Mutations in an antibody Fv against a Pseudoruegeria DUF995 protein

The target is a DUF995 domain-containing protein from Pseudoruegeria.

Target sequence (residues cited without a prefix): MKAILAAVLALAPATGFAAEWKTLGENEILAVLAGASVEYIAARQEFLSSGDTIWDTGEKQLGHWTVNGGKYCSQWPPSSEITCYTVEQMVEDESRIRFTDPQGKVSNGRITGRK

Starting Fv (H: heavy, L: light, each numbered sequentially): VH: EVQLVESGGGLIQPGGSLRLSCVVSGFTDDLYLDSWIRQAPGKGLEWVSVILIGGRTNYADSVKGRFTISRDSSQNTLYLQMNSLRAEDTAVYYCARFSEDSSAWGQGTLVTVSS VL: DIQMTQSPSPLSASVGDRVTITCQASQDDALLYNWYQQKPGKAPKLLIHDTSNLQAGVPSRFSGSGSGTDFTFTISSLQPEDIATYYCQQLRYRPLTFGGGTKVEIK

In silico complex, binder last:
Amino acid sequence: MKAILAAVLALAPATGFAAEWKTLGENEILAVLAGASVEYIAARQEFLSSGDTIWDTGEKQLGHWTVNGGKYCSQWPPSSEITCYTVEQMVEDESRIRFTDPQGKVSNGRITGRK
Amino acid sequence: EVQLVESGGGLIQPGGSLRLSCVVSGFTDDLYLDSWIRQAPGKGLEWVSVILIGGRTNYADSVKGRFTISRDSSQNTLYLQMNSLRAEDTAVYYCARFSEDSSAWGQGTLVTVSS
Amino acid sequence: DIQMTQSPSPLSASVGDRVTITCQASQDDALLYNWYQQKPGKAPKLLIHDTSNLQAGVPSRFSGSGSGTDFTFTISSLQPEDIATYYCQQLRYRPLTFGGGTKVEIK
């Protein structure tokens, strides 16, 4: 279903519109994330093409990322745990992405730059 | 569920100093930022300051250089140090925690700056 | 900083009326847009997060929509308990900002 938020000329329509999201495959995740800077509610993340990633909440953390099984996966030392996320991108605004963890928790991000 | 309780409000003369406290109880298993927001009598909500999980801070221009937001080492108490107070700083001060899909607010504490 | 321009302010309507409040952001640079209800003497209560997502327990007569810089909050059929001031908010980790507020009254 395509639900696009649209400007309407009619007085105050009764309906809300929902954004349309597409699930990214492995190659798409790599193309979107490699070299990207992404902002979240209380953090910024840089995805380096080297496979490094920097998480910045006011204090920077260095982690490692890859794409595996159609998902974005990351590891944050000193933990050895690898967590993998489904990645979606908004159809009408490609700067908007979201990650869903194995428990179903969604994190929204906005791509703010690319190197 | 997160609960926030402000304290430390009161009557102070212009040029004085006051420290507000906000005790946070409950656990946030999500990315968040903490904030002080004020509301002058009969007026709207005005953002004052934020602090991120990693400690990065930011301030409204009207308070920059006079107010300092901080947390204790346990991360359970939020502070607002207010120096060089002015009459226009008179307001109810709320502390709040914002996550992507929620917000929690304290009850507010009144600060009155008057000769 | 992103400025949020909210209208109308104030607003009078009858019980059962459809109420519409709009917000315009000065730039399309926020992460999220939220809507709050505030009753006298109380802290604001989050009704809608991220433009259109109703908080749990919020009646379905409340809705939100918008994109880019233009956002709309709607009460489909105003009830007496909906008398309050409503605020839009943009949220990002740099500064966050609120609209000026819309006081909704029953006429």

All structures and binding effects described here come from computation, not from experiment.

1. L:Leu31Ile is predicted to bind much more tightly than the starting design and becomes the running best. In CDR-L1, leucine lies against Tyr40, Ile41 and Gly109, with a backbone hydrogen bond to Arg96. Isoleucine keeps Tyr40 and Ile41 and trades the rest for Glu39 and Asn108, while neighbouring L:Leu32 reaches Ile41. Branching closer to the backbone probably fits these strands better.

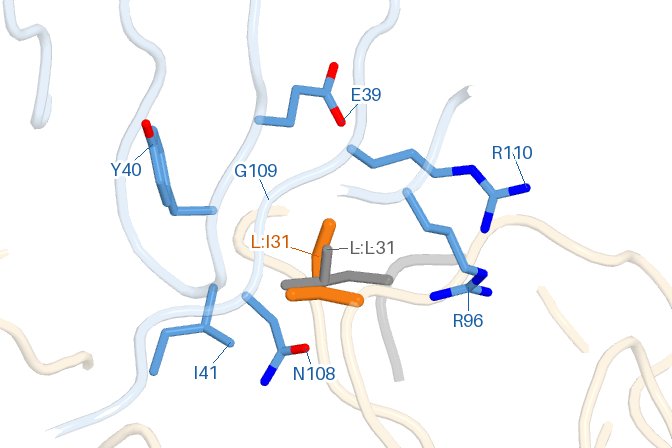
L:Leu31Ile, with the old side chain gray, the new one orange, and target residues including Glu39, Tyr40, Ile41 and Asn108 blue. Each close-up shows one of several predicted models, with close polar atoms joined by dashes; some don't hold up in repeat predictions, and the text doesn't count them.

2. With L:Leu91Trp, predicted affinity decreases. Either side chain at this CDR-L3 position touches Ile41, but L:Tyr93 loses its backbone hydrogen bond with that residue and H:Glu100 leaves Val106. The larger ring finds no new partner and may displace its neighbours.

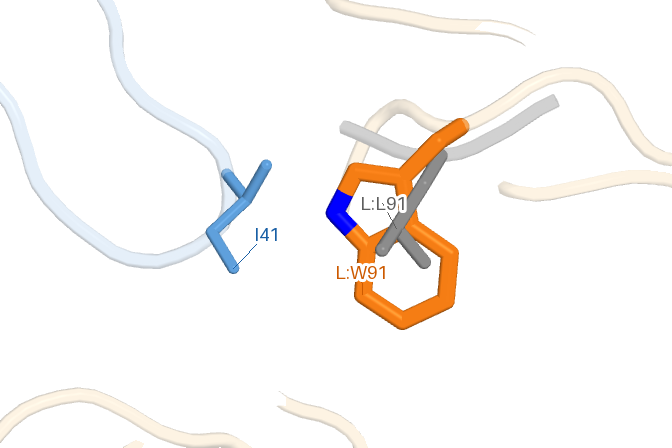
L:Leu91Trp beside target Ile41.

3. L:Asp28Ile is predicted to be harmful. This CDR-L1 aspartate forms salt bridges with Arg96 and Arg110, whereas isoleucine keeps only the backbone hydrogen bond to Arg110. Losing the charge pairing apparently outweighs any relief of repulsion from nearby Asp93.

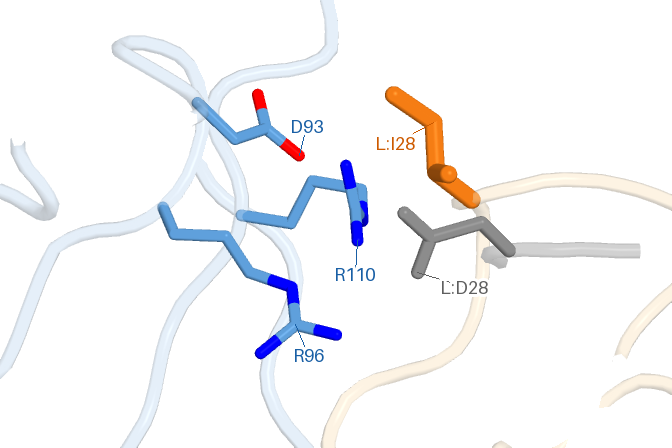
L:Asp28Ile with target Asp93, Arg96 and Arg110.

4. L:Asp29Phe is predicted to bind much more weakly. Both residues only graze Arg110 from CDR-L1, so the direct contacts do not explain the drop. Losses elsewhere, including the backbone hydrogen bond between framework L:Gly66 and Phe17, may reflect a shift in how the binder sits.

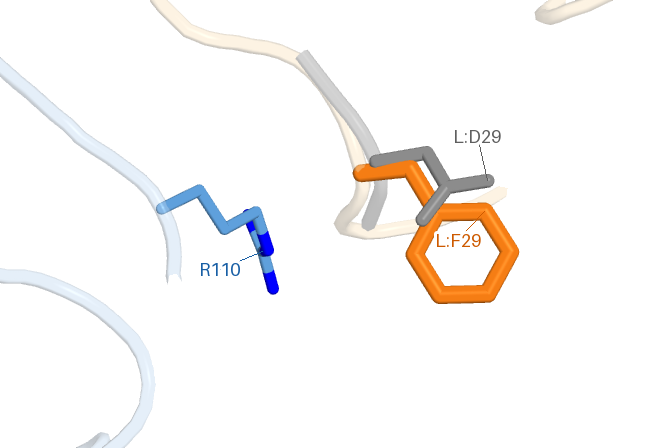
L:Asp29Phe near target Arg110.

5. Predicted affinity falls sharply with H:Gly54Asp. The backbone hydrogen bond from CDR-H2 to Thr57 survives, and the new side chain meets Thr57 and Gly58. However, its charge sits close to Asp56, and H:Leu52 loses Ala42 and Thr57. Repulsion and crowding are both plausible causes.

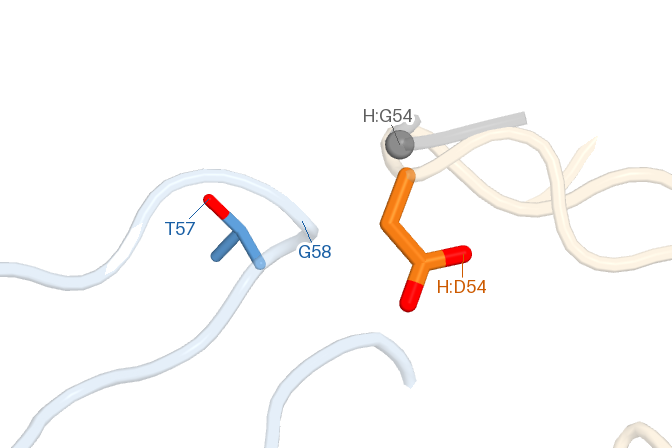
H:Gly54Asp with target Thr57 and Gly58, the old binder superimposed on the new pose.

6. H:Leu52Gly is predicted to be very harmful. In the running best, this CDR-H2 leucine rests against Ala42 and Thr57. The variant cannot be placed reliably on the target, so its contacts are unknown, but removing the side chain presumably takes away useful nonpolar packing.

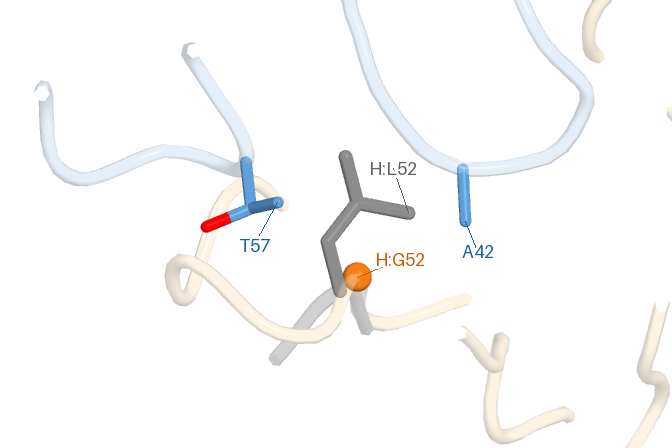
H:Leu52Gly overlaid on the earlier design's pose, with target Ala42 and Thr57.

7. L:Asp29Ala brings a large decrease in predicted affinity. The aspartate makes only marginal contact with Arg110, and the variant's binding geometry is uncertain. A role in shaping CDR-L1 is possible, though the contacts cannot establish it.

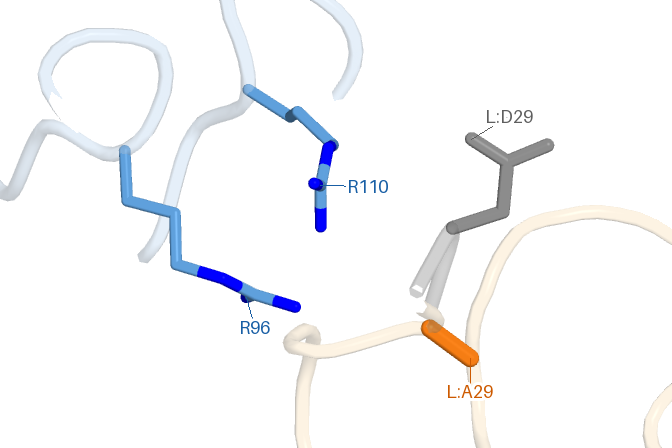
L:Asp29Ala overlaid on the earlier design's pose, with target Arg96 and Arg110.

8. L:Tyr93Glu increases predicted affinity and is carried forward. The CDR-L3 tyrosine lies across Glu39, Ile41, Ala42 and Arg44. Glutamate gives up that packing, keeps the backbone hydrogen bond with Ile41 and forms a salt bridge with Arg44, which H:Arg56 now also touches. The charge pair seems to outweigh the closeness of acidic Glu39.

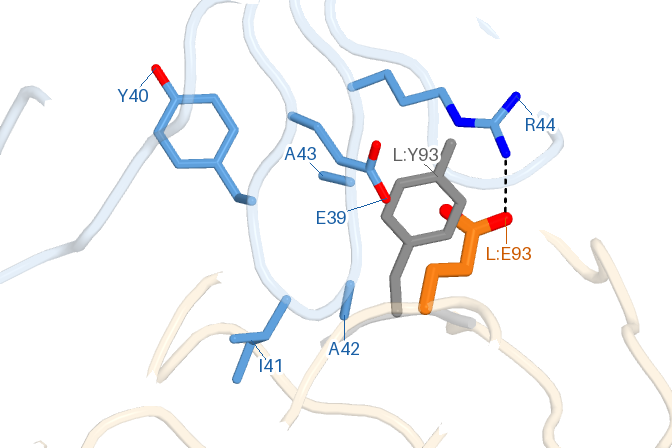
L:Tyr93Glu along target residues Glu39 to Arg44.

9. H:Glu100Asp is predicted to bind far more weakly. The shorter CDR-H3 side chain still hydrogen-bonds to the backbone and side chain of Asn108 but no longer packs along Val106, Ser107 and Asn108. The salt bridge from L:Asp28 to Arg96 also disappears. Glutamate's extra methylene probably lets it lie along the strand while bonding to it.

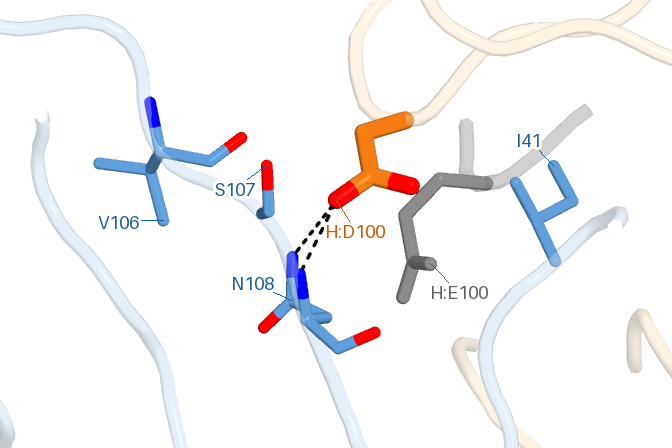
H:Glu100Asp with target Ile41, Val106, Ser107 and Asn108.

10. L:Arg92Gly is predicted to be helpful and joins the running best. CDR-L3 loses a salt bridge with Glu39, and glycine only brushes Ile41. The contacts of CDR-L1 rearrange: L:Asp28 leaves Arg110 and adds a backbone hydrogen bond to Arg96, while L:Asp29 takes up Arg110. Removing a bulky cation may help that loop settle against the target's arginines.

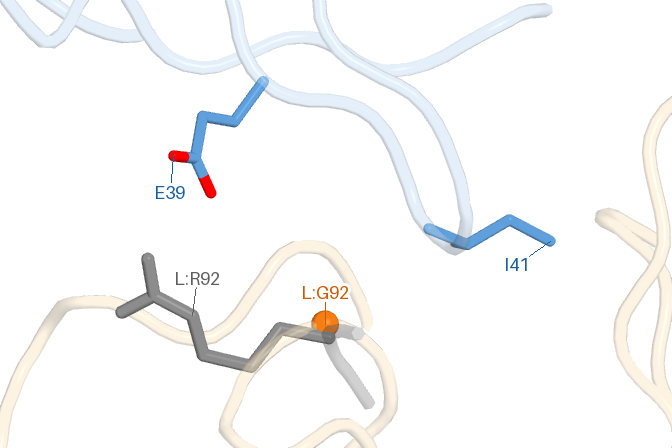
L:Arg92Gly with target Glu39 and Ile41.

11. L:Ala30Ile lowers predicted affinity. This CDR-L1 position binds Arg96 through its backbone either way, and the larger side chain gains no contact of its own. Although packing increases elsewhere, L:Asp28 loses its backbone hydrogen bond to Arg96, suggesting that bulk disturbs the loop.

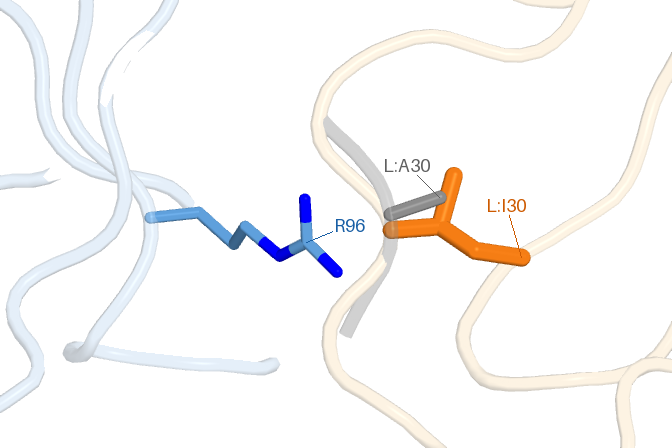
L:Ala30Ile beside target Arg96.

12. L:Asp29Tyr is predicted to be harmless but no improvement, so aspartate stays. Tyrosine preserves the packing and backbone hydrogen bond with Arg110, neither of which requires a charge. The contrast with phenylalanine could reflect the hydroxyl group or the mutations adopted since that variant.

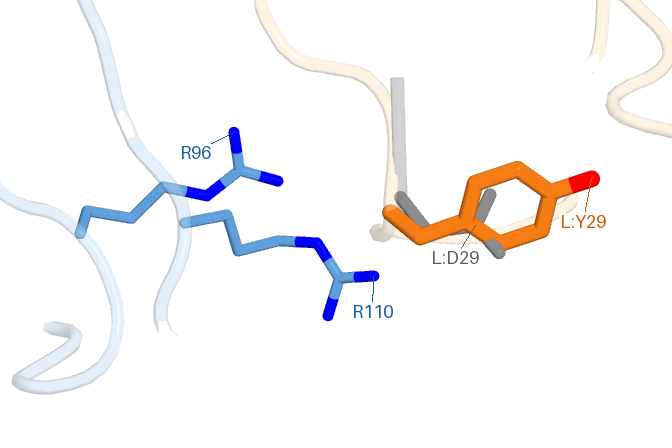
L:Asp29Tyr with target Arg96 and Arg110.

13. The H:Leu33Ala variant is predicted to bind much more weakly. Leucine in CDR-H1 sits against Ala42, whereas alanine scarcely reaches Ile41 or Ala42. H:Leu31 also loses Ile41, and the backbone hydrogen bonds from L:Asp28 and L:Ala30 to Arg96 vanish. The leucine likely supports the wider hydrophobic cluster.

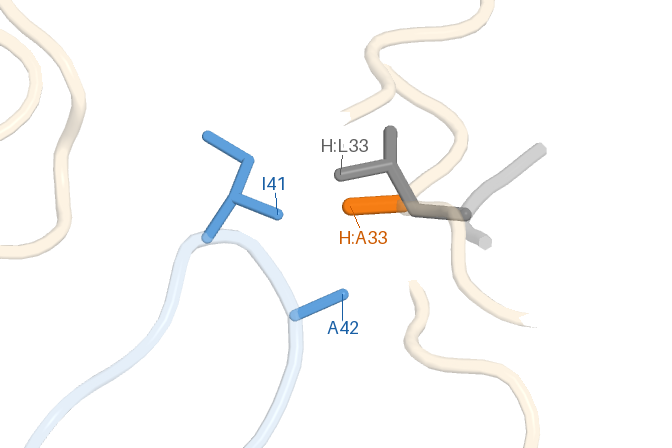
H:Leu33Ala with target Ile41 and Ala42.

14. For L:Asp50Glu, predicted affinity decreases steeply. The CDR-L2 residue keeps its hydrogen bond to Asn108 and adds packing there, while H:Glu100 trades packing against Val106 for Asn108. These modest changes do not account for so large an effect, though space near Asn108 may be limited.

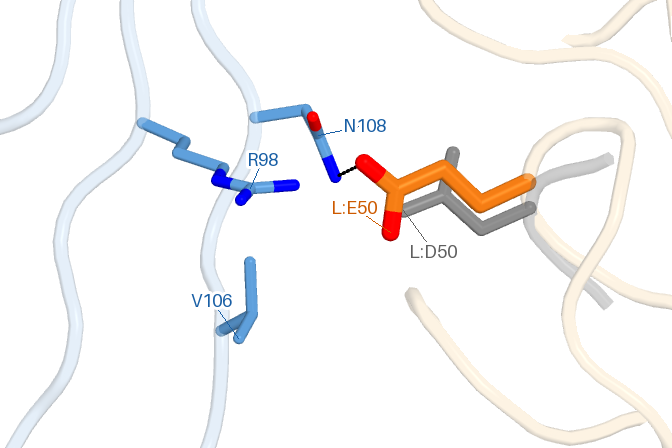
L:Asp50Glu with target Arg98, Val106 and Asn108.

15. H:Glu100Asp, now in the background containing L:Arg92Gly, is again predicted to be harmful. Hydrogen bonding to Asn108 persists, but packing against Val106 and Ser107 is lost, and H:Leu52 leaves Thr57. New contacts by H:Ile53 and L:Glu93 apparently do not make up for the shorter reach.

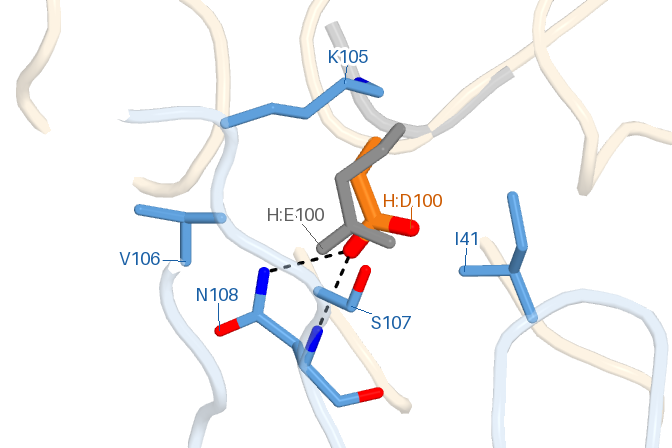
H:Glu100Asp with target Ile41 and Lys105 to Asn108.

16. L:Gly92Asp is predicted to be strongly harmful. Where glycine hardly meets the target, aspartate gains a salt bridge with Arg96 and a backbone hydrogen bond to Arg110. Meanwhile H:Glu100 loses Val106 and Ser107. The local gains may come at the expense of the heavy chain's fit.

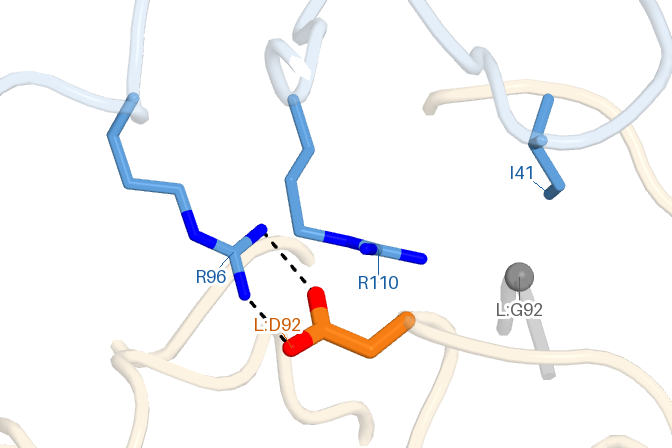
L:Gly92Asp with target Ile41, Arg96 and Arg110.

17. The reversion L:Ile31Leu is predicted to bind far more weakly. Leucine keeps Tyr40, Ile41 and Asn108 and adds Gly109 and Arg110, but loses Glu39. This agrees with the first variant and suggests that side-chain shape matters more here than breadth of contact.

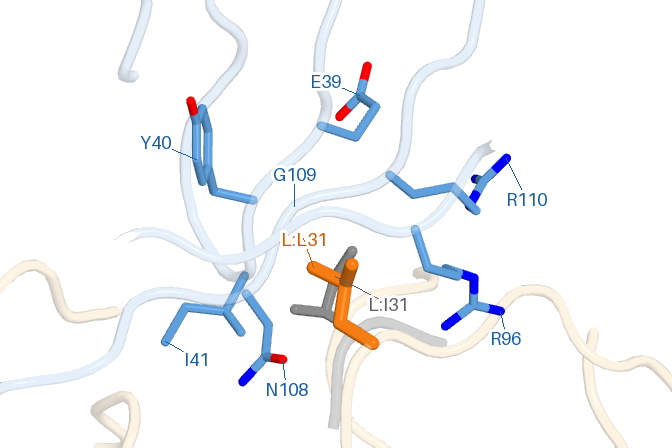
L:Ile31Leu with target Glu39 to Ile41, Arg96 and Asn108 to Arg110.

18. L:Asp29Thr decreases predicted affinity. Threonine retains the packing and backbone hydrogen bond with Arg110, so local contacts offer no explanation. Farther away, H:Asp30 cedes its Lys105 salt bridge to H:Asp29, and H:Leu31 loses Ala43.

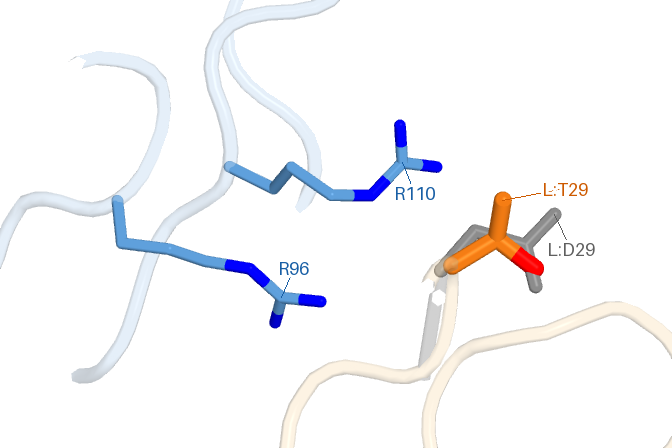
L:Asp29Thr with target Arg96 and Arg110.

The best design overall is variant 10, L:Leu31Ile/L:Arg92Gly/L:Tyr93Glu. It is predicted to bind much more tightly than the starting Fv, and its interface is modelled with confidence.

Final sequence: VH: EVQLVESGGGLIQPGGSLRLSCVVSGFTDDLYLDSWIRQAPGKGLEWVSVILIGGRTNYADSVKGRFTISRDSSQNTLYLQMNSLRAEDTAVYYCARFSEDSSAWGQGTLVTVSS VL: DIQMTQSPSPLSASVGDRVTITCQASQDDAILYNWYQQKPGKAPKLLIHDTSNLQAGVPSRFSGSGSGTDFTFTISSLQPEDIATYYCQQLGERPLTFGGGTKVEIK

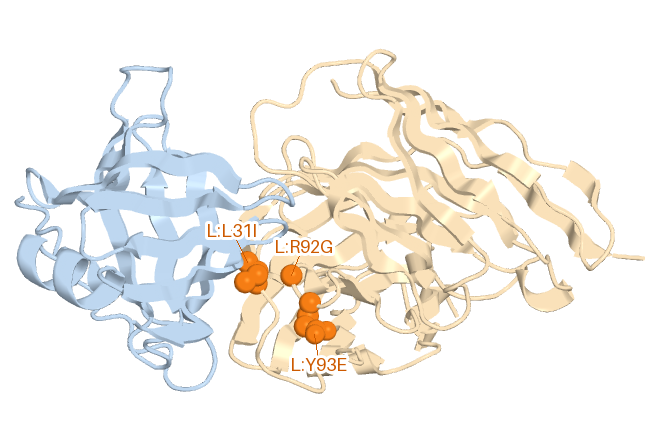
The final complex, with the target pale blue, the binder pale orange and the side chains that differ from the start as orange spheres.

The predictions favor aliphatic side chains around target Tyr40, Ile41 and Ala42: isoleucine at L:31 and leucine at H:33, H:52 and L:91. H:Leu31 and L:Leu32 share this patch but are untested. Along target Val106 to Asn108, the length of each acid matters, with glutamate preferred at H:100 and aspartate at L:50.

Around this core, the models favor acids facing the target's basic residues: L:Asp28 at Arg96, the untested H:Asp30 at Lys105, and L:Glu93, although its Arg44 salt bridge is not among the final design's confident contacts. Small residues are preferred at H:54 (glycine), L:92 (glycine) and L:30 (alanine). At L:29, only tyrosine matches aspartate among the replacements tried, for reasons that remain unclear.

For predicted affinity, the changes to avoid are trimming the core leucines, adding bulk at L:30 or L:91, placing an acid beside target Asp56, and giving up the packing of H:Glu100 along the target strand, even in exchange for a new salt bridge.